# A helical minibinder against a phage tail fibre domain

The starting design was an 86-residue minibinder that laid its first and third helices against a largely loop-built surface of the target, a phage tail fibre protein N-terminal domain-containing protein.

Target: MITDDLSLTGHVVVRLNDEIVQEVDNLVVTAGKNYVASRMKDATATAMSHMAVGSSNTAAAANQTALVTEVARVALTSTTVTAADVVYVGTYGSGTGTGTLNEAGILNAASGGTMLARVVFSGAISKGANDSMTITWTVTAG

Starting binder: SVSEKQFRNFLKMEKANMETFLKQMVAEGELSKKEAKRVLKEFKKMLKDAWKEFEKNKDKPDFDFLEFLDEKGEEFYDFRLSVANQ

Backbone model:
Amino acid sequence: MITDDLSLTGHVVVRLNDEIVQEVDNLVVTAGKNYVASRMKDATATAMSHMAVGSSNTAAAANQTALVTEVARVALTSTTVTAADVVYVGTYGSGTGTGTLNEAGILNAASGGTMLARVVFSGAISKGANDSMTITWTVTAG
Amino acid sequence: SVSEKQFRNFLKMEKANMETFLKQMVAEGELSKKEAKRVLKEFKKMLKDAWKEFEKNKDKPDFDFLEFLDEKGEEFYDFRLSVANQ
Repeated sequence: MITDDLSLTGHVVVRLNDEIVQEVDNLVVTAGKNYVASRMKDATATAMSHMAVGSSNTAAAANQTALVTEVARVALTSTTVTAADVVYVGTYGSGTGTGTLNEAGILNAASGGTMLARVVFSGAISKGANDSMTITWTVTAG
Repeated sequence: SVSEKQFRNFLKMEKANMETFLKQMVAEGELSKKEAKRVLKEFKKMLKDAWKEFEKNKDKPDFDFLEFLDEKGEEFYDFRLSVANQ
């Protein structure tokens, strides 16, 4: 008998002023898994398009459908597929996402929408108003 | 002000996130459409009350906007959990 396990895993790299300040793995939430199943059926569900950051360090839980305290949401700078990886890049320039950041998420709308994954950072990221922050989020089907 | 614009956007996003959450609960059979409408109405009142609280306190010398934002985020998240747990 042959069995095949498939999982969605994520790896997040946060750069502040081009220096890596955080590397952490994410939780793919239940709504994200449902979204994947829906896209396996057809293309009606909208592709992931936005990345949000927020200030809550509330622990990751599968039933979460949004960030706990969303501070900013940006359109993805790029989305790239290589083999079984999807790489999502979000960029938060001067004045965007200013605050003490503890969470990020990938969503398919400018507001509301379906959240694919949420991450809680291993430590708070202090983004100042003049900082430039880039989040590179790789989701692997494997 | 910067805080005012940020809080307006935060409340706008919280409303959209609650709408998405409720649509998902209705689609999964966890909530009726009628119940979802009642919850959204109650949540909209919570948003209005949060705005009033912000306006009352925003100009006080010891007002900490980021702490206030965190408190409201937790309040709205707790409300969502209460709906999910019924």

Helix 1 ran past target A66, T69, R73, S111 and G113, while helix 3 hydrogen-bonded to target S55, T58 and Q64. Residues below are the binder's unless marked as the target's. All structures and binding effects are predictions, not experimental findings.

## Trial 1: F10Y, A16V, N17D

F10 rested on target T69 and A16 on target S111, while N17 met target A66 and hydrogen-bonded to target R73. Their replacement was predicted to weaken binding greatly, and the complex could not be modelled reliably. An added hydroxyl, a branch or a negative charge could each have been responsible.

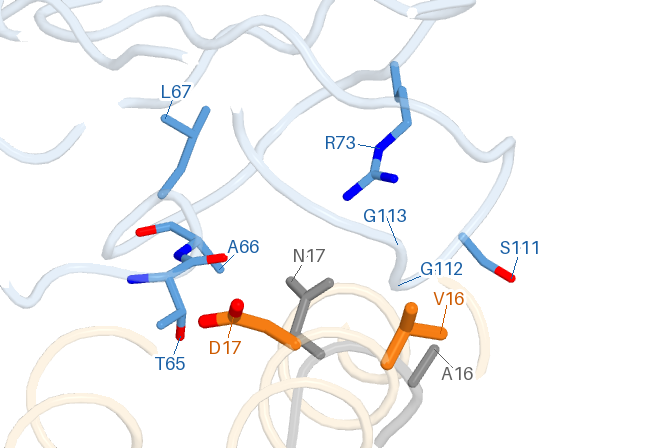
N17D and A16V, overlaid on the earlier pose near target A66, R73 and S111, with old side chains gray, new ones orange and target residues blue. Throughout, dashed lines are the polar contacts of just the one model drawn; some don't hold up in repeat predictions, and the text doesn't count them.

## Trial 2: Q6H, Y77S

Q6 only grazed target V71 and T98, whereas Y77 lay against target T58, Q64 and V68 and hydrogen-bonded to that Q64. Predicted binding fell sharply, with no dependable placement of the binder. Serine was probably too short to span the tyrosine's site, though Q6H may have contributed.

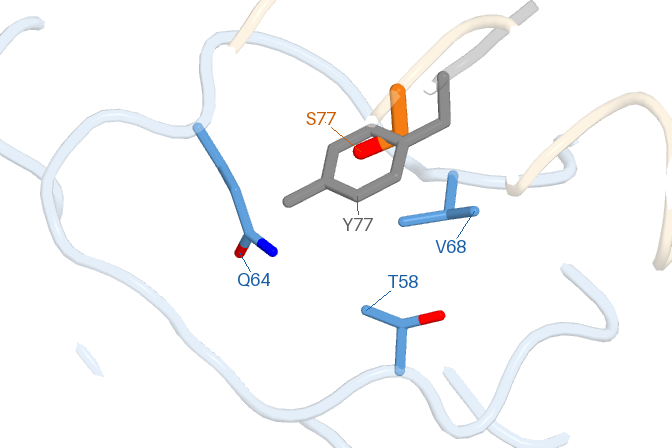
Y77S beside target T58, Q64 and V68.

## Trial 3: Q6R, N17F, E28R

Q6 and E28 were peripheral, the latter brushing target N34, while N17 bonded to target R73. These replacements were predicted to weaken binding severely and left the pose uncertain. Phenylalanine cannot make asparagine's hydrogen bonds, a plausible cost that could not be separated from the added positive charge.

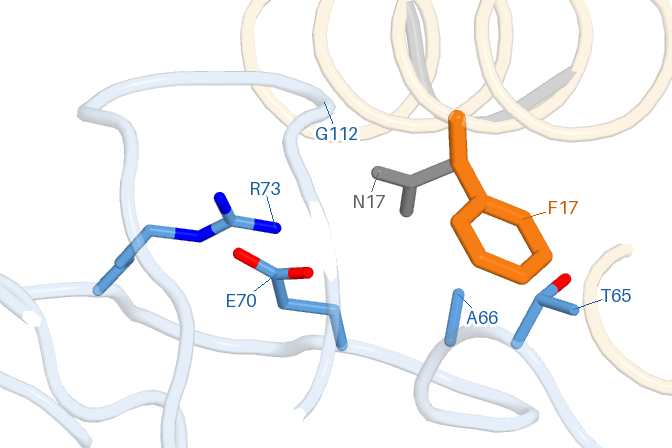
N17F, overlaid on the earlier pose near target A66, E70 and R73.

## Trial 4: M13A, R80Y

M13 sat against target R73 and S111, and R80 skimmed target T65, A66 and L67. Modelled binding was much weaker, and no clear arrangement emerged. Alanine may have left a gap where methionine had filled the interface.

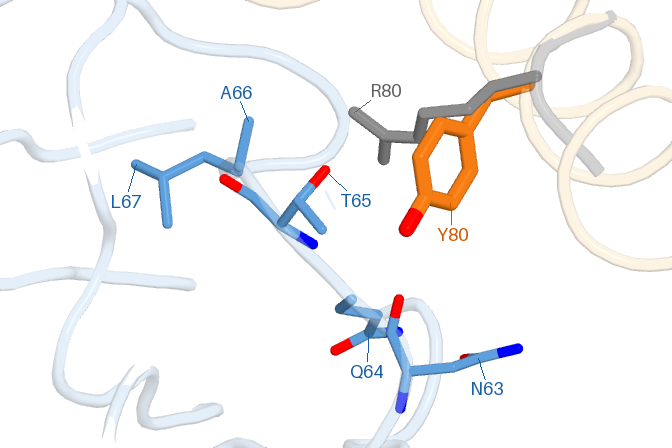
R80Y, overlaid on the earlier pose near target T65, A66 and L67.

## Trial 5: M13I, Q24L

M13 again gave up its place on target R73 and S111, and Q24 had only glancing contact with target A31 and T65. Predicted binding was essentially unchanged. I13 settled against target E70 and L24 against target T65, suggesting an even exchange of contacts. The starting design remained the running best.

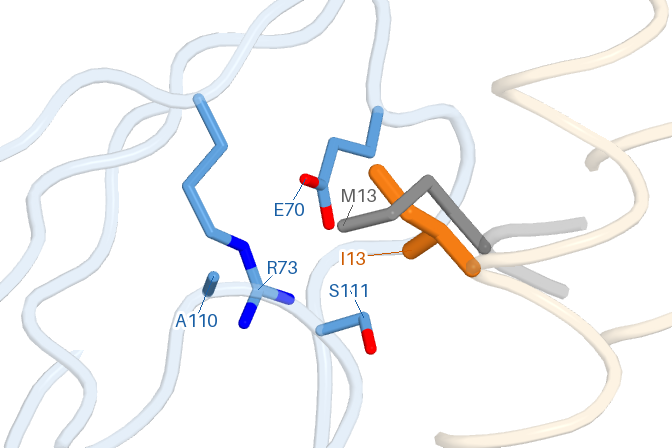
M13I among target E70, R73 and S111.

## Trial 6: A16R, L81R

A16 lay against target S111, and L81 lightly touched target N63. The two arginines were predicted to weaken binding markedly, and the binder's position became unclear. A long side chain may not have fitted where alanine's methyl group faced the target loop.

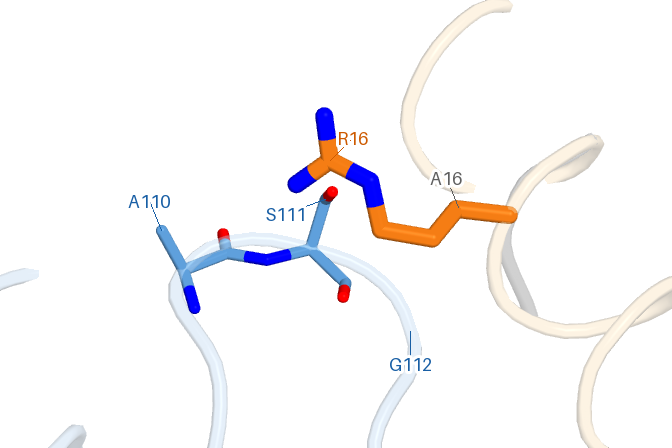
A16R, overlaid on the earlier pose near target A110, S111 and G112.

## Trial 7: T20S, Y77E, R80Q

T20 hydrogen-bonded to the backbone of target G113, Y77 covered target T58, Q64 and V68, and R80 skirted target T65 to L67. Expected binding dropped steeply, without a trustworthy pose. Glutamate may have been costly to bury at position 77, although the other replacements obscured its part.

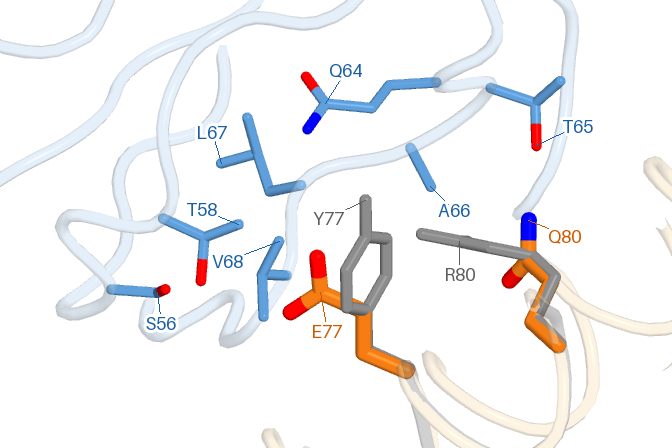
Y77E and R80Q, overlaid on the earlier pose near target T58, Q64, A66 and V68.

## Trial 8: T20N, V83I

T20 both touched and hydrogen-bonded to target G113, while V83 had no lasting target contact. This pair was predicted to weaken binding. N20 kept the same interactions and I83 gained none, so the contacts did not explain the loss.

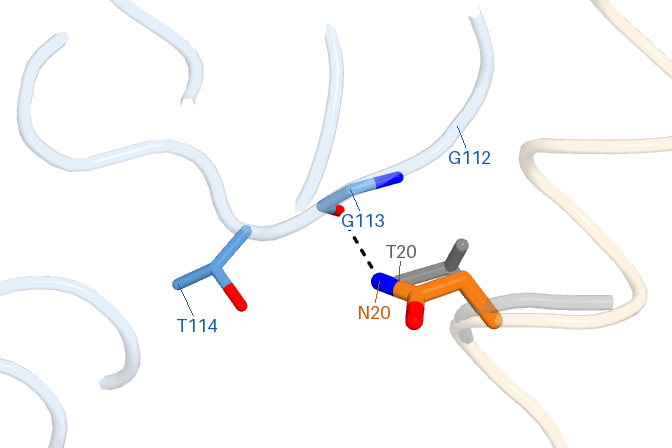
T20N beside target G112, G113 and T114.

## Trial 9: T20S, D70N

T20 bonded to the backbone of target G113, and D70 to target S55. Together the replacements were predicted to strengthen binding greatly, and the variant became the running best.

S20 now lay against target S111 and bonded to its backbone. N70 kept the bond to target S55, nestled against it and added a bond to its backbone. Asparagine can donate hydrogen bonds as well as accept them, which may suit this uncharged loop better than aspartate, while the smaller serine may have allowed a closer fit. Neither was tested alone, and both were carried forward.

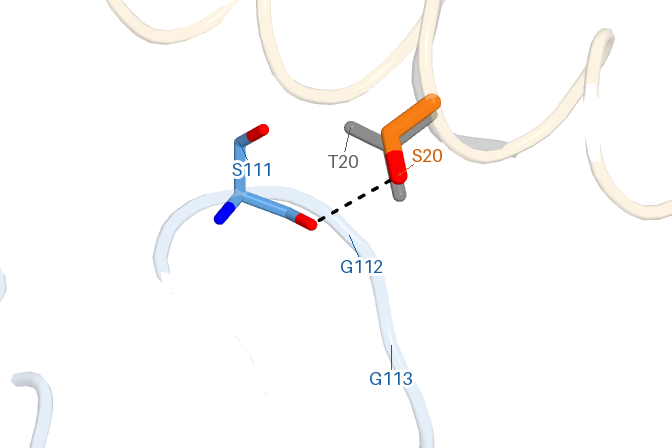
T20S beside target S111, G112 and G113, with the old binder overlaid on the new pose.

## Trial 10: F10N, G73A

F10 had rested on target T69, and G73 just reached target V68 and T69. Against the new running best, predicted binding was far weaker and the pose unresolved. Position 10 may need a plain nonpolar ring, since the tyrosine variant also fared badly, but a methyl group at position 73 could equally have crowded the target.

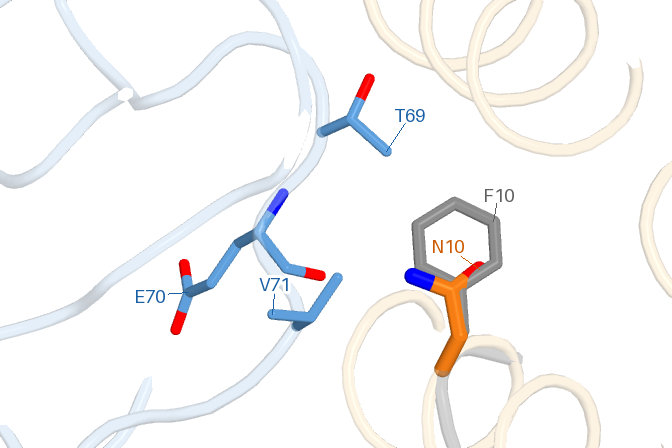
F10N, overlaid on the earlier pose near target T69, E70 and V71.

## Trial 11: A16N, E74F

In the running best, A16 only brushed target S111, and E74 made light contact with target T58, V68 and T69. The replacements were predicted to weaken binding substantially, leaving no credible complex. Both added bulk, and lightly touching positions need not have room to spare.

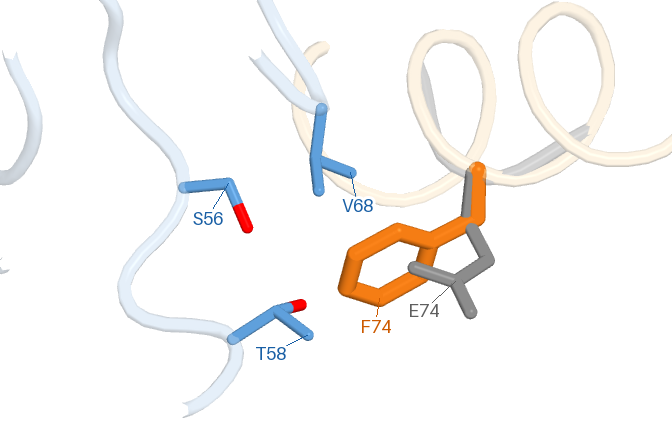
E74F, overlaid on the earlier pose near target S56, T58 and V68.

## Trial 12: M13A, Y77N

M13 now lay along target E70, V71 and A72, and Y77 against target A66 and V68. Computed binding declined heavily, and the binder could not be placed with assurance. Both side chains were shortened and may have fallen short of the target, as suspected in trials 2 and 4.

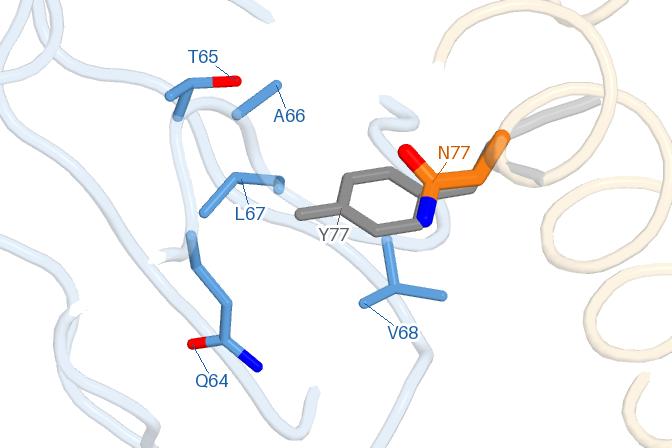
Y77N, overlaid on the earlier pose near target Q64, A66 and V68.

## Trial 13: E14Q, V26I, Y77Q

Neither E14 nor V26 had a persistent target contact, while Y77 rested on target A66 and V68. The combination was predicted to strengthen binding, and all three replacements entered the running best.

Q14 bonded to the backbone of target V68, Q77 touched that valine and bonded to target Q64, and I26 made no regular contact. Elsewhere, N70 gained a bond to target T69 and E74 closed onto target T58 and V68, while N17 lost a backbone bond to target G112. Glutamine at position 77 plausibly offered the reach that serine and asparagine lacked, without glutamate's charge, though the gain belonged to the whole set.

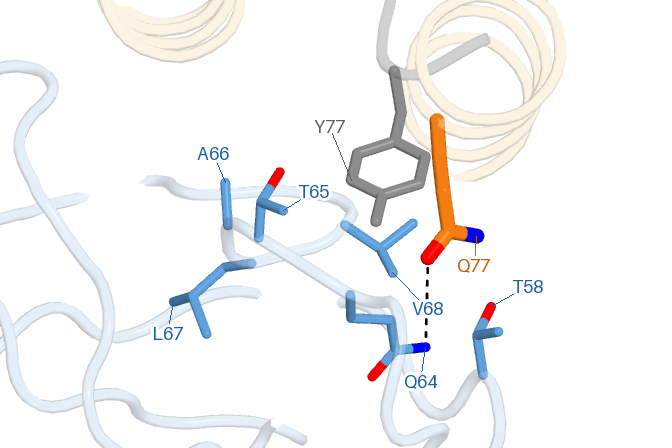
Y77Q among target T58, Q64, A66 and V68.

## Trial 14: M13I, Q24M

M13 lay against target E70 and V71, and Q24 grazed target A31. Predicted binding strengthened, so both replacements were carried forward. I13 retained contact with target E70, and M24 only skimmed target A31 and T65, which did little to explain the gain. M13I had also featured in the neutral trial 5, so its partner or the altered background may have mattered.

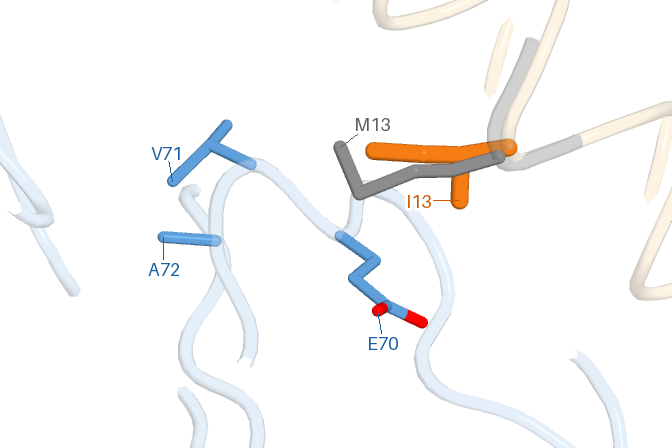
M13I beside target E70, V71 and A72.

## Trial 15: Q14W, S20Q

Q14 bonded to the backbone of target V68, while S20 by now touched target G112 and bonded to the backbone of target G113. Replacing them was predicted to weaken binding drastically, and no convincing pose remained. Larger side chains probably disturbed these close backbone contacts, consistent with the poorer N20 variant.

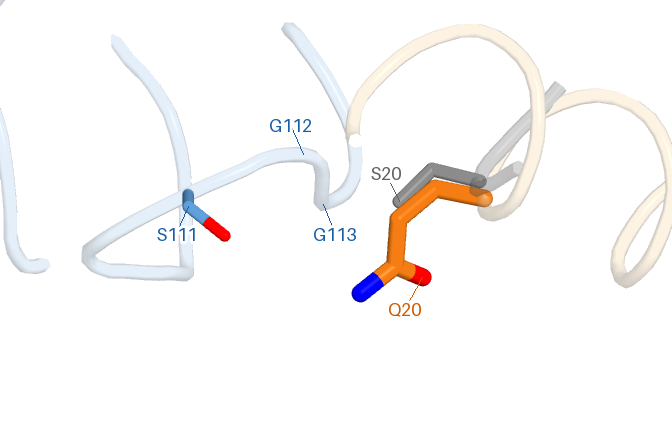
S20Q, overlaid on the earlier pose near target S111, G112 and G113.

## Trial 16: A16L, F21L

A16 lightly met target S111 and G112, and F21 rested on target T65. Modelled binding weakened greatly. L16 pressed against target S111, but L21 lost hold of the target. Q14 lost its backbone bond and N17 its contact with target A66, although N9 and R80 gained backbone bonds to target V71 and L67. Extra bulk at position 16 may have displaced helix 1, compounding the loss of the ring.

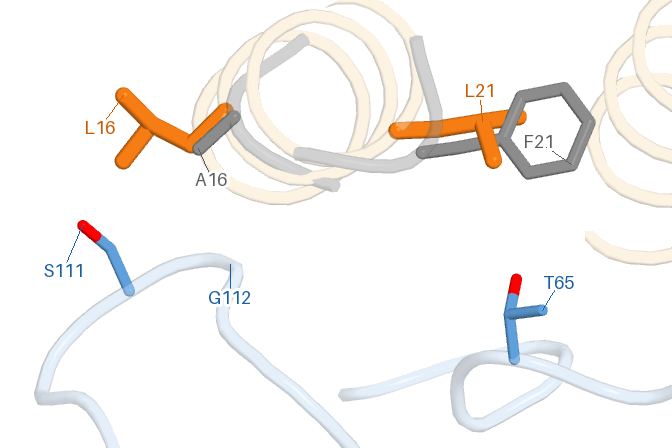
A16L and F21L near target T65, S111 and G112.

## What the target wants from a binder

The best design overall came from trial 14. It carried M13I, E14Q, T20S, Q24M, V26I, D70N and Y77Q, had a confidently modelled interface, and was predicted to bind far more strongly than the start.

Final binder: SVSEKQFRNFLKIQKANMESFLKMMIAEGELSKKEAKRVLKEFKKMLKDAWKEFEKNKDKPDFDFLEFLNEKGEEFQDFRLSVANQ

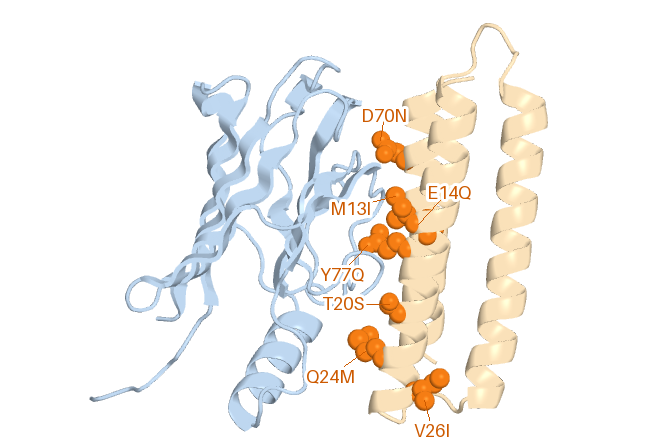
The final complex, with the target pale blue, the binder pale orange and side chains differing from the start as orange spheres.

The predictions favor nonpolar support from F10 and L69 on target T69, I13 on target E70, F21 on target T65, L66 on target T100 and L81 on target N63. Around these, they favor neutral amides that hydrogen-bond to the target: Q14 to its V68 backbone, N17 to its E70, N70 to its S55 and T69, and Q77 to its Q64. E74 added a bond to target T58. Facing the target's S111 to G113 loop, they favor small side chains, alanine at 16 and serine at 20.

The predictions disfavor enlarging positions 16 or 20, trimming 13 to alanine, placing short or acidic residues at 77, and replacing F10, N17 or F21. Because every trial combined replacements, these preferences remain inferences about individual positions.